# Fitting a helical minibinder to a DUF2577 protein

An exposed protein surface that mixes greasy side chains, charges and bare backbone poses an awkward chemical problem: a binder must cover the hydrophobic parts without leaving polar groups cut off from both water and a partner. Here that surface belonged to a DUF2577 domain-containing protein from Clostridium, and the binder was a 68-residue miniprotein.

Target sequence: MFKDRENIAPPNFLIGKVVTLDPIKISINNGAAYFTEGQNLKVCETLKTMTGTIIVNGESQTFSIKRDLNENDEILCFPLNNKYFIAFDKI

Starting binder: SSEVELTDDQQQGLIAIAQAPLIEEARRSLRENPSLDSPIRRAVRRYLRRRERFYERYFGLAARLFAN

Computed backbone of the complex, before any changes:
């Protein structure tokens, strides 16, 4: 049994599968558990639409990267604190 | 401000740069959790190598884009 450290360390990763999109719901361990955005799942913004700025020739410009999730996509996940799972990225 | 068009590879590079702090946490998790299930460990390792490759390839892109 692992003992938690005083600083939060990244926990064991899990591979989840997208089962619905609105809301985003992910199954873990072949349907043994389900995690739903807005309830017990948080989806990283880098997995959705990623926006930011970049400097081109000394001038600030914006960029936008649209990331789409689909049913059956495999998602790298990990638990956050006691209440939420994080959907980190497509694997 | 204006919006820059990015190739698919440039997009993956910027994603890797944006995720770099979490990638470092993931590497630490692999080192510190020796009991992590082997198929999951392999999948995570493959994912991290892919992101590191894009980070290294496109770190120079960010530096070049900031130069005149």
């Amino acid at each position: 049994m692992f003992k938690d450290r005083e600083n939060i360390a990244p926990p064991n990763f899990l591979i989840g599968k997208v089962v619905t999109l609105d809301p985003i719901k992910i199954s873990i361990n072949n349907g043994a558990a389900y995690f739903t955005e807005g309830q017990n799942l948080k989806v990283c913004e880098t997995l959705k639409t990623m926006t930011g700025t970049i400097i081109v020739n000394g001038e600030s410009q914006t960029f936008s990267i649209k990331r789409d999730l689909n049913e059956n996509d495999e998602i790298l996940c990990f638990p956050l604190n006691n209440k939420y799972f994080i959907a980190f990225d497509k694997i | 401000s204006s919006e820059v068009e990015l190739t698919d590879d440039q997009q993956q590079g910027l994603i890797a740069i944006a995720q770099a702090p979490l990638i470092e946490e993931a590497r630490r998790s692999l080192r510190e959790n020796p009991s992590l299930d082997s198929p999951i460990r392999r999948a995570v390792r493959r994912y991290l190598r892919r992101r590191e490759r894009f980070y290294e390839r496109y770190f120079g892109l960010a530096a070049r884009l900031f130069a005149n």

All structures and changes in binding were computed, not measured. A script made each design by placing substitutions in the best binder so far, called the template.

## Q19->R

Q19 sat in the first helix of the starting binder, which had no reliable docking position. Q19->R seemed strongly favorable to predicted binding.

The arginine formed a salt bridge with target D89. Glutamine has no charge to offer an aspartate, so this pairing probably helped anchor the helix. The design became the template.

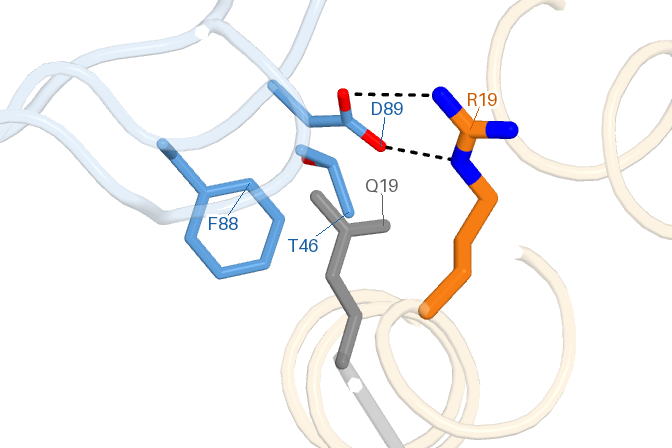
Q19->R near target T46, F88 and D89, with the old side chain gray, the new one orange and target residues blue. The close-ups each come from a single predicted structure, whose polar contacts are dashed; the text follows the consensus of the predictions, so the two can differ.

## L22->I

One turn along, binder L22 rested against target T46, F88 and D89. The predicted effect of L22->I on binding, judged against the template, was a large reduction.

Isoleucine kept only F88, and binder V4, E25 and R28 also lost contacts. It branches closer to the backbone than leucine, which may have spoiled the fit.

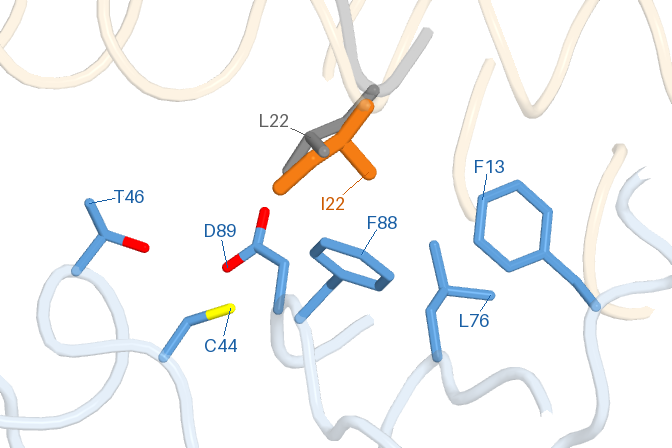
L22->I beside target T46, F88 and D89.

## R19->V

Binder R19 held the salt bridge to target D89. With R19->V in place, the binder was predicted to fall far short of the template.

Valine touched target T46 instead, and contacts shifted along the helix. Hydrophobic packing apparently could not replace the charge pair, so R19 stayed.

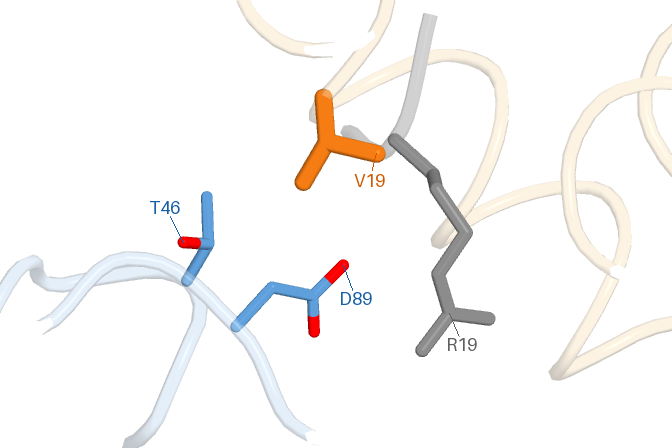
R19->V near target T46 and D89, with the old binder laid onto the new pose.

## L22->F and L36->F

Binder L22 lay against target T46, F88 and D89, while L36, in the connecting loop, touched target N12. Changing both to phenylalanine seemed to hurt predicted binding badly.

No dependable binding arrangement remained. A ring may have been too bulky at position 22, though either substitution could have been responsible.

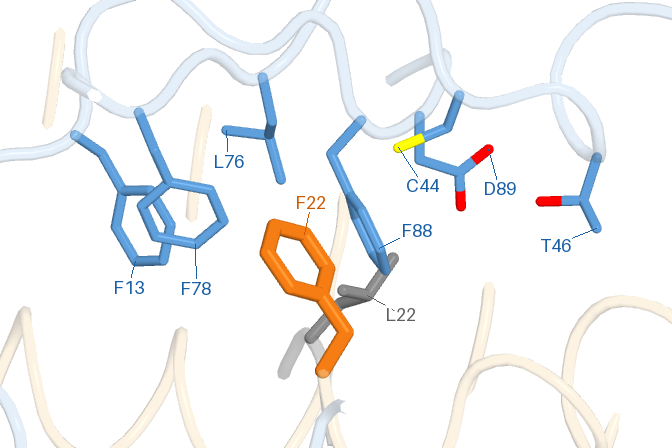
L22->F among target F13, T46, L76, F88 and D89.

## I15->V and A18->R

In the binder's first helix, I15 contacted target I65, and A18 grazed target T46 and M50. Basically, I15->V with A18->R pushed predicted binding sharply downward.

The binder's placement became uncertain. Crowding by arginine and lost packing from the shorter valine were both plausible causes.

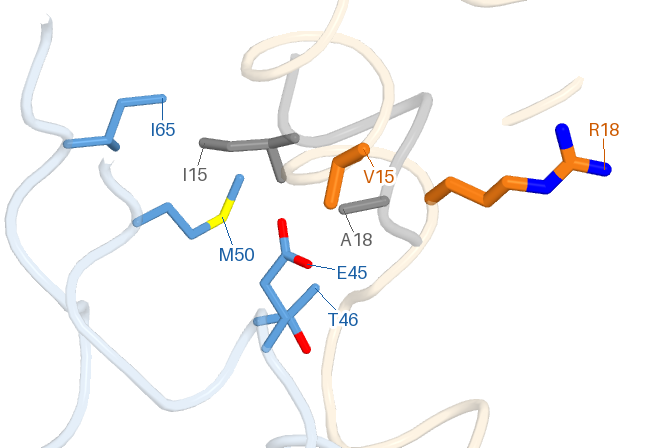
A18->R and I15->V laid onto the earlier pose, near target E45, T46, M50 and I65.

## D8->P and L14->V

Binder D8, early in the first helix, had no lasting target contact, while binder L14 leaned on target F63 and I65. In the template, D8->P with L14->V seemed favorable to predicted binding.

Valine kept both partners. Binder N33 gained contacts with target P10 and P11, and binder L65 with target I54, although binder I15 and Y47 lost some packing. Proline may have steadied the start of the helix, or valine may have let it settle differently. Both were carried forward.

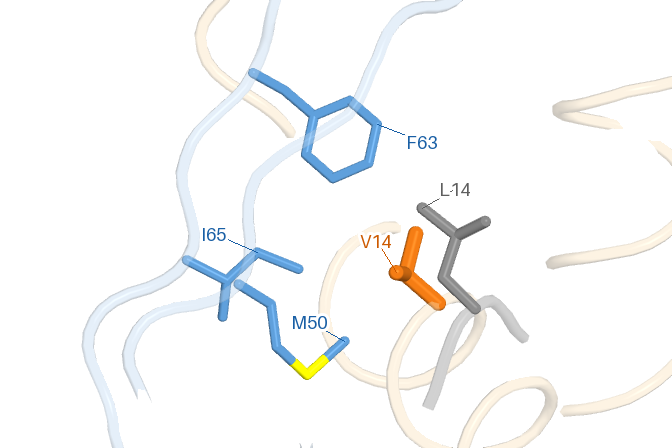
L14->V beside target M50, F63 and I65.

## G13->A and I40->V

G13, in the binder's first helix, made no consistent contact, and I40, in the second, touched target F13, L14 and I15. The computed effect of G13->A with I40->V on binding was an improvement.

V40 retained target F13 and I15. Elsewhere, binder A26 reached target F88, and binder R51 formed a salt bridge with target D89. Alanine's preference for helices or a closer fit around valine could explain the gain. This became the template.

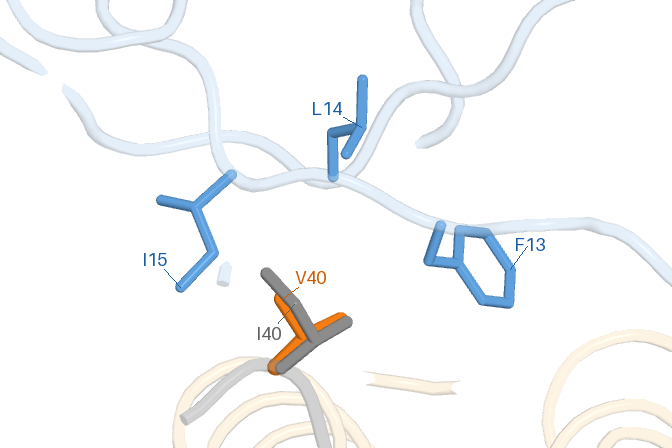
I40->V against target F13, L14 and I15.

## I15->L

Binder I15 now rested on target M50. With I15->L in place, the binder appeared to roughly match the template in predicted binding.

Leucine only brushed target M50 and I65, but binder A18 moved against M50, perhaps compensating. The template kept isoleucine.

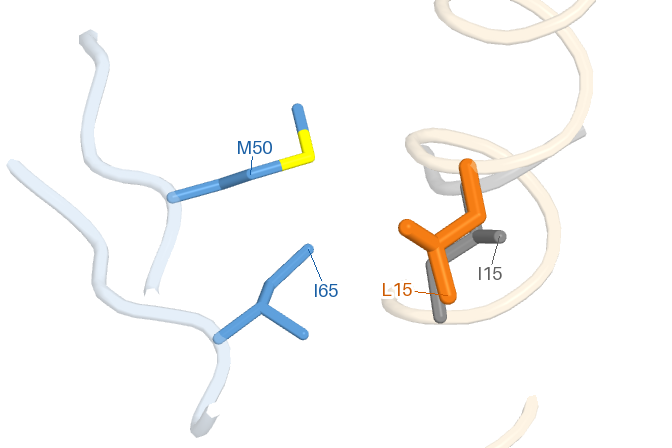
I15->L near target M50 and I65.

## A26->L and L61->I

Binder A26, in the first helix, touched target F88, while L61, in the second, had no regular partner. The change to L26 and I61 seemed to hurt modelled binding greatly.

L26 met target F13 and L76 instead, and binder L22, E25 and R28 lost contacts. The larger side chain may have wedged the helix away, although it was not tested alone.

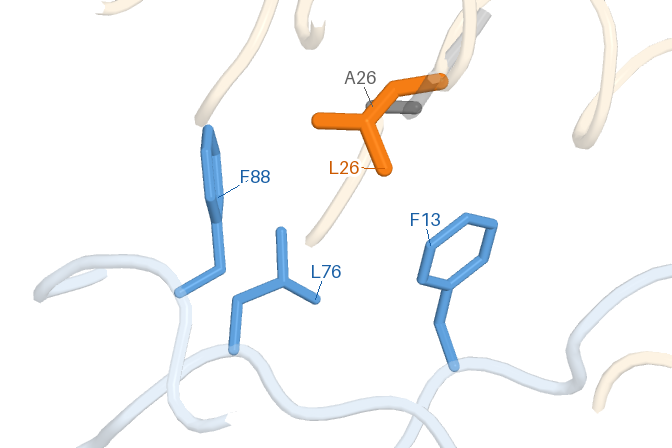
A26->L among target F13, L76 and F88.

## A18->V and R46->Y

Binder A18 skimmed target E45, T46 and M50, and R46, in the second helix, just reached target I91. Together, A18->V and R46->Y pushed predicted binding steeply downward.

No convincing complex emerged. Position 18 may have had little spare room, but the tyrosine could also have been at fault.

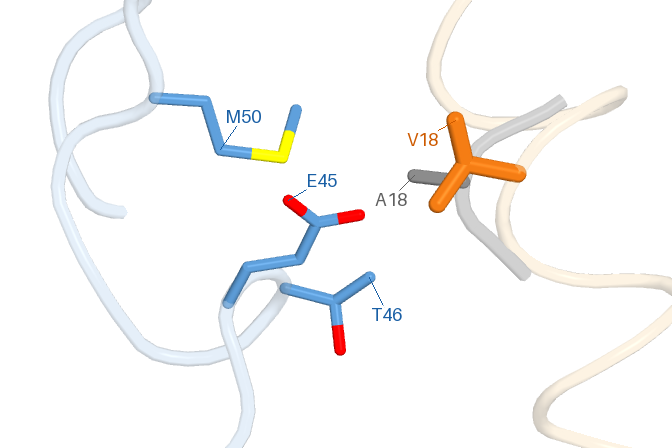
A18->V laid onto the earlier pose, near target E45, T46 and M50.

## S2->R and L22->I

S2, in the binder's N-terminal tail, touched target Q61 and hydrogen-bonded to T62. Binder L22 still met target T46, F88 and D89. S2->R with L22->I seemed highly unfavorable to predicted binding.

R2 kept only a backbone bond to target T62, I22 lost target T46, and binder E25 and A26 left target F88. Given its earlier result alone, L22->I probably explained much of the drop.

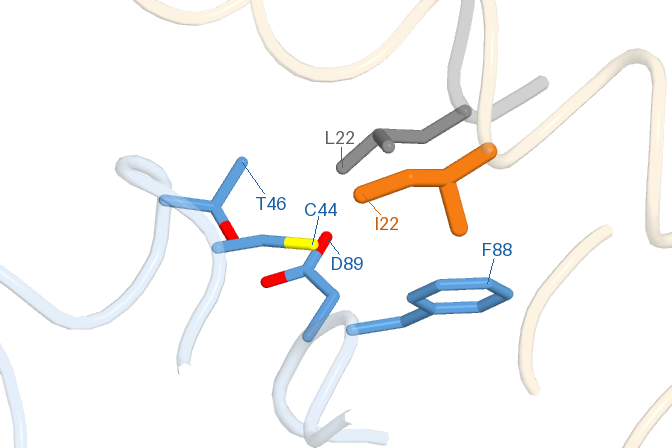
L22->I beside target C44, T46, F88 and D89.

## V4->A and Q11->E

In the binder's tail, V4 nestled against target I54 and Q61 and paired its backbone with T62. Q11, in the first helix, touched target I65. The predicted effect of V4->A with Q11->E was a large reduction in binding.

E11 still reached I65, but A4 held no stable contact and the binder shifted. Valine's packing may have been pinning the tail down, though the added charge could also have mattered.

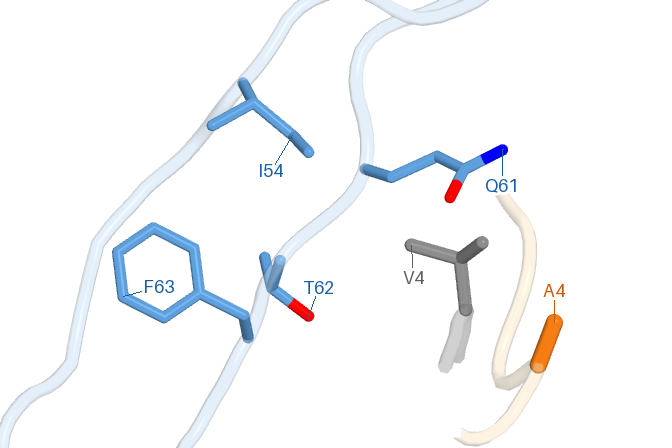
V4->A near target I54, Q61, T62 and F63.

## N33->D and A67->G

Binder loop residue N33 touched target P10 and hydrogen-bonded to the backbone of P11. A67, late in the second helix, had no persistent contact. With N33->D and A67->G, the binder was predicted to underperform the template.

D33 made only glancing contacts with that target loop. Aspartate lacks asparagine's side-chain hydrogen-bond donor, a plausible cause, although glycine may also have loosened the helix.

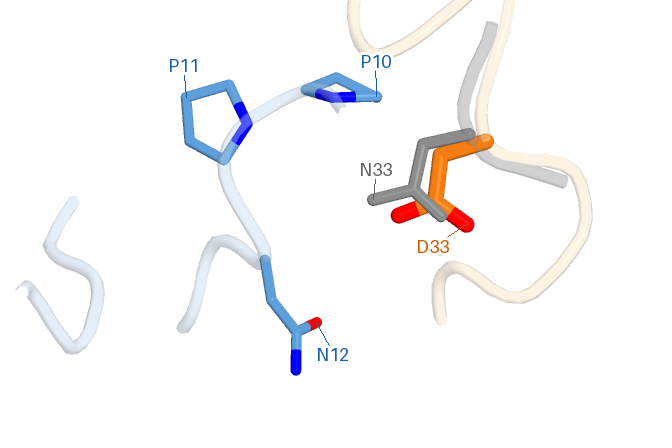
N33->D beside target P10, P11 and N12.

## V4->A and S29->A

Binder V4 engaged target I54, Q61 and T62. S29, in the first helix, touched target P11 and F13 and hydrogen-bonded to the P11 backbone. Changing both to alanine seemed to hurt predicted binding severely.

The binder could no longer be placed reliably, perhaps because two separate attachment points had weakened at once.

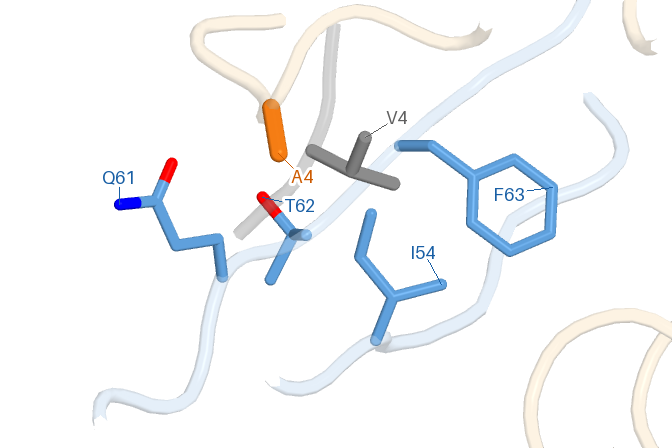
V4->A with target I54, Q61, T62 and F63.

## A18->S

Binder A18 lay just within reach of target E45, T46 and M50. Basically, A18->S pushed computed binding downward.

Serine contacted target M50 and hydrogen-bonded to target R67, while binder A26 lost target F88. The new bond may not have repaid the cost of taking a hydroxyl out of water.

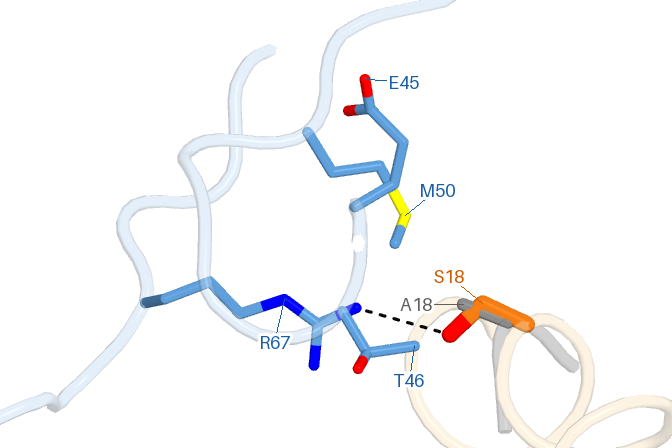
A18->S among target E45, T46, M50 and R67.

## E3->L and E32->Q

E3, in the binder's tail, brushed target Q61 and T62, and E32, ending the first helix, rested on target P10. E3->L with E32->Q seemed unfavorable to predicted binding.

Q32 kept P10 and L3 found target F63, but binder V4, A26 and S29 lost packing. The new hydrophobic contact may have pulled the tail out of position, although the two substitutions were not separated.

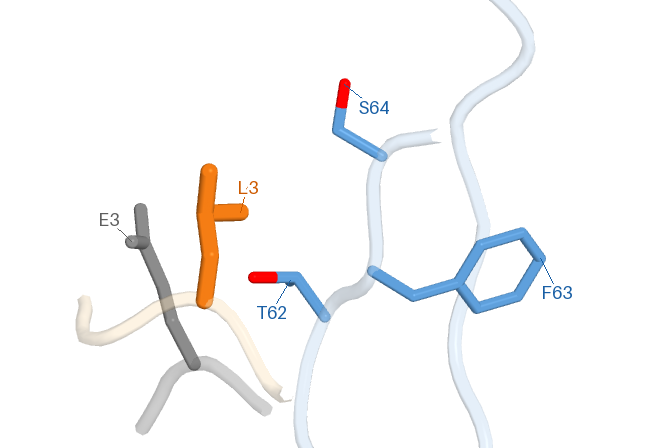
E3->L near target T62, F63 and S64.

## L22->S

Binder L22 spanned target T46, F88 and D89. Judged against the template, the predicted effect of L22->S was a large reduction in binding.

No trustworthy docking position remained. Serine was probably too small and polar to cover this patch.

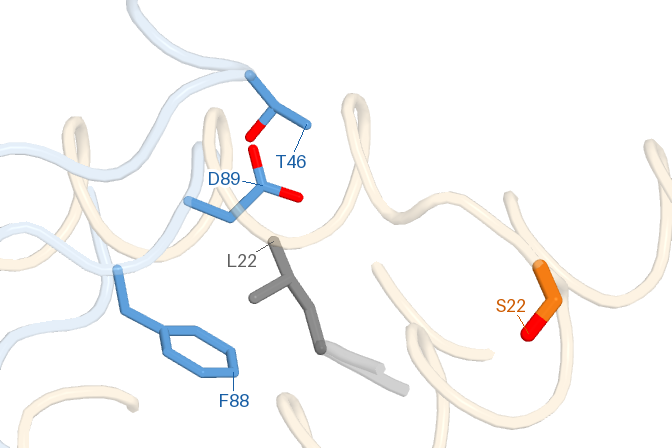
L22->S laid onto the earlier pose, near target T46, F88 and D89.

## What the predictions favor

The best design carried Q19->R, D8->P, L14->V, G13->A and I40->V, and was predicted to bind far better than the start.

Final binder: SSEVELTPDQQQAVIAIARAPLIEEARRSLRENPSLDSPVRRAVRRYLRRRERFYERYFGLAARLFAN

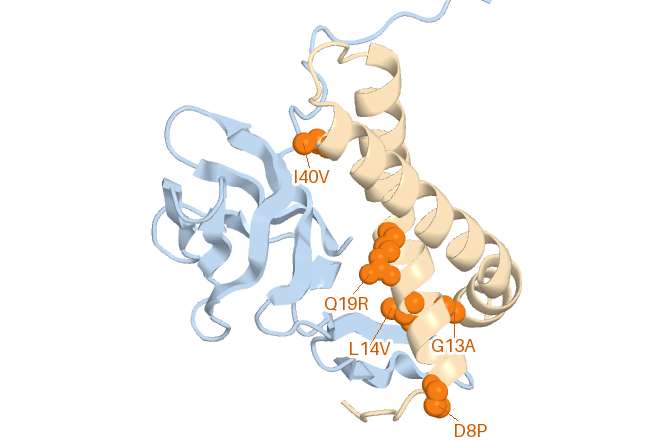
The final complex, with the target pale blue, the binder pale orange and side chains that differ from the start as orange spheres.

The predictions most clearly favor arginine at binder position 19, paired with target D89, and leucine at 22, against target T46 and F88. Glutamine or valine at 19 and isoleucine or serine at 22 fared much worse. Nearby, they favor small alanines at 18 and, less certainly, 26, while position 15 accepted isoleucine or leucine.

Support for the surrounding positions came from paired substitutions or modelled contacts alone. Hydrophobic binder residues V4, L6 and V14 covered target I54, F63 and I65, with the tail's backbone bonded to T62. Binder R28, S29 and N33 offered hydrogen bonds to the backbone of the target loop from I8 to P11. On the second helix, V40, V44 and Y47 covered target F13, I15, L76 and F88, while Y47 and R51 gave target D89 further polar partners.

The predictions argue against trimming V4, removing the hydrogen-bond donors facing that loop, or crowding the alanines on either side of L22. New contacts alone were a poor guide, since several designs gained some while losing packing on target F88, and were expected to bind more weakly.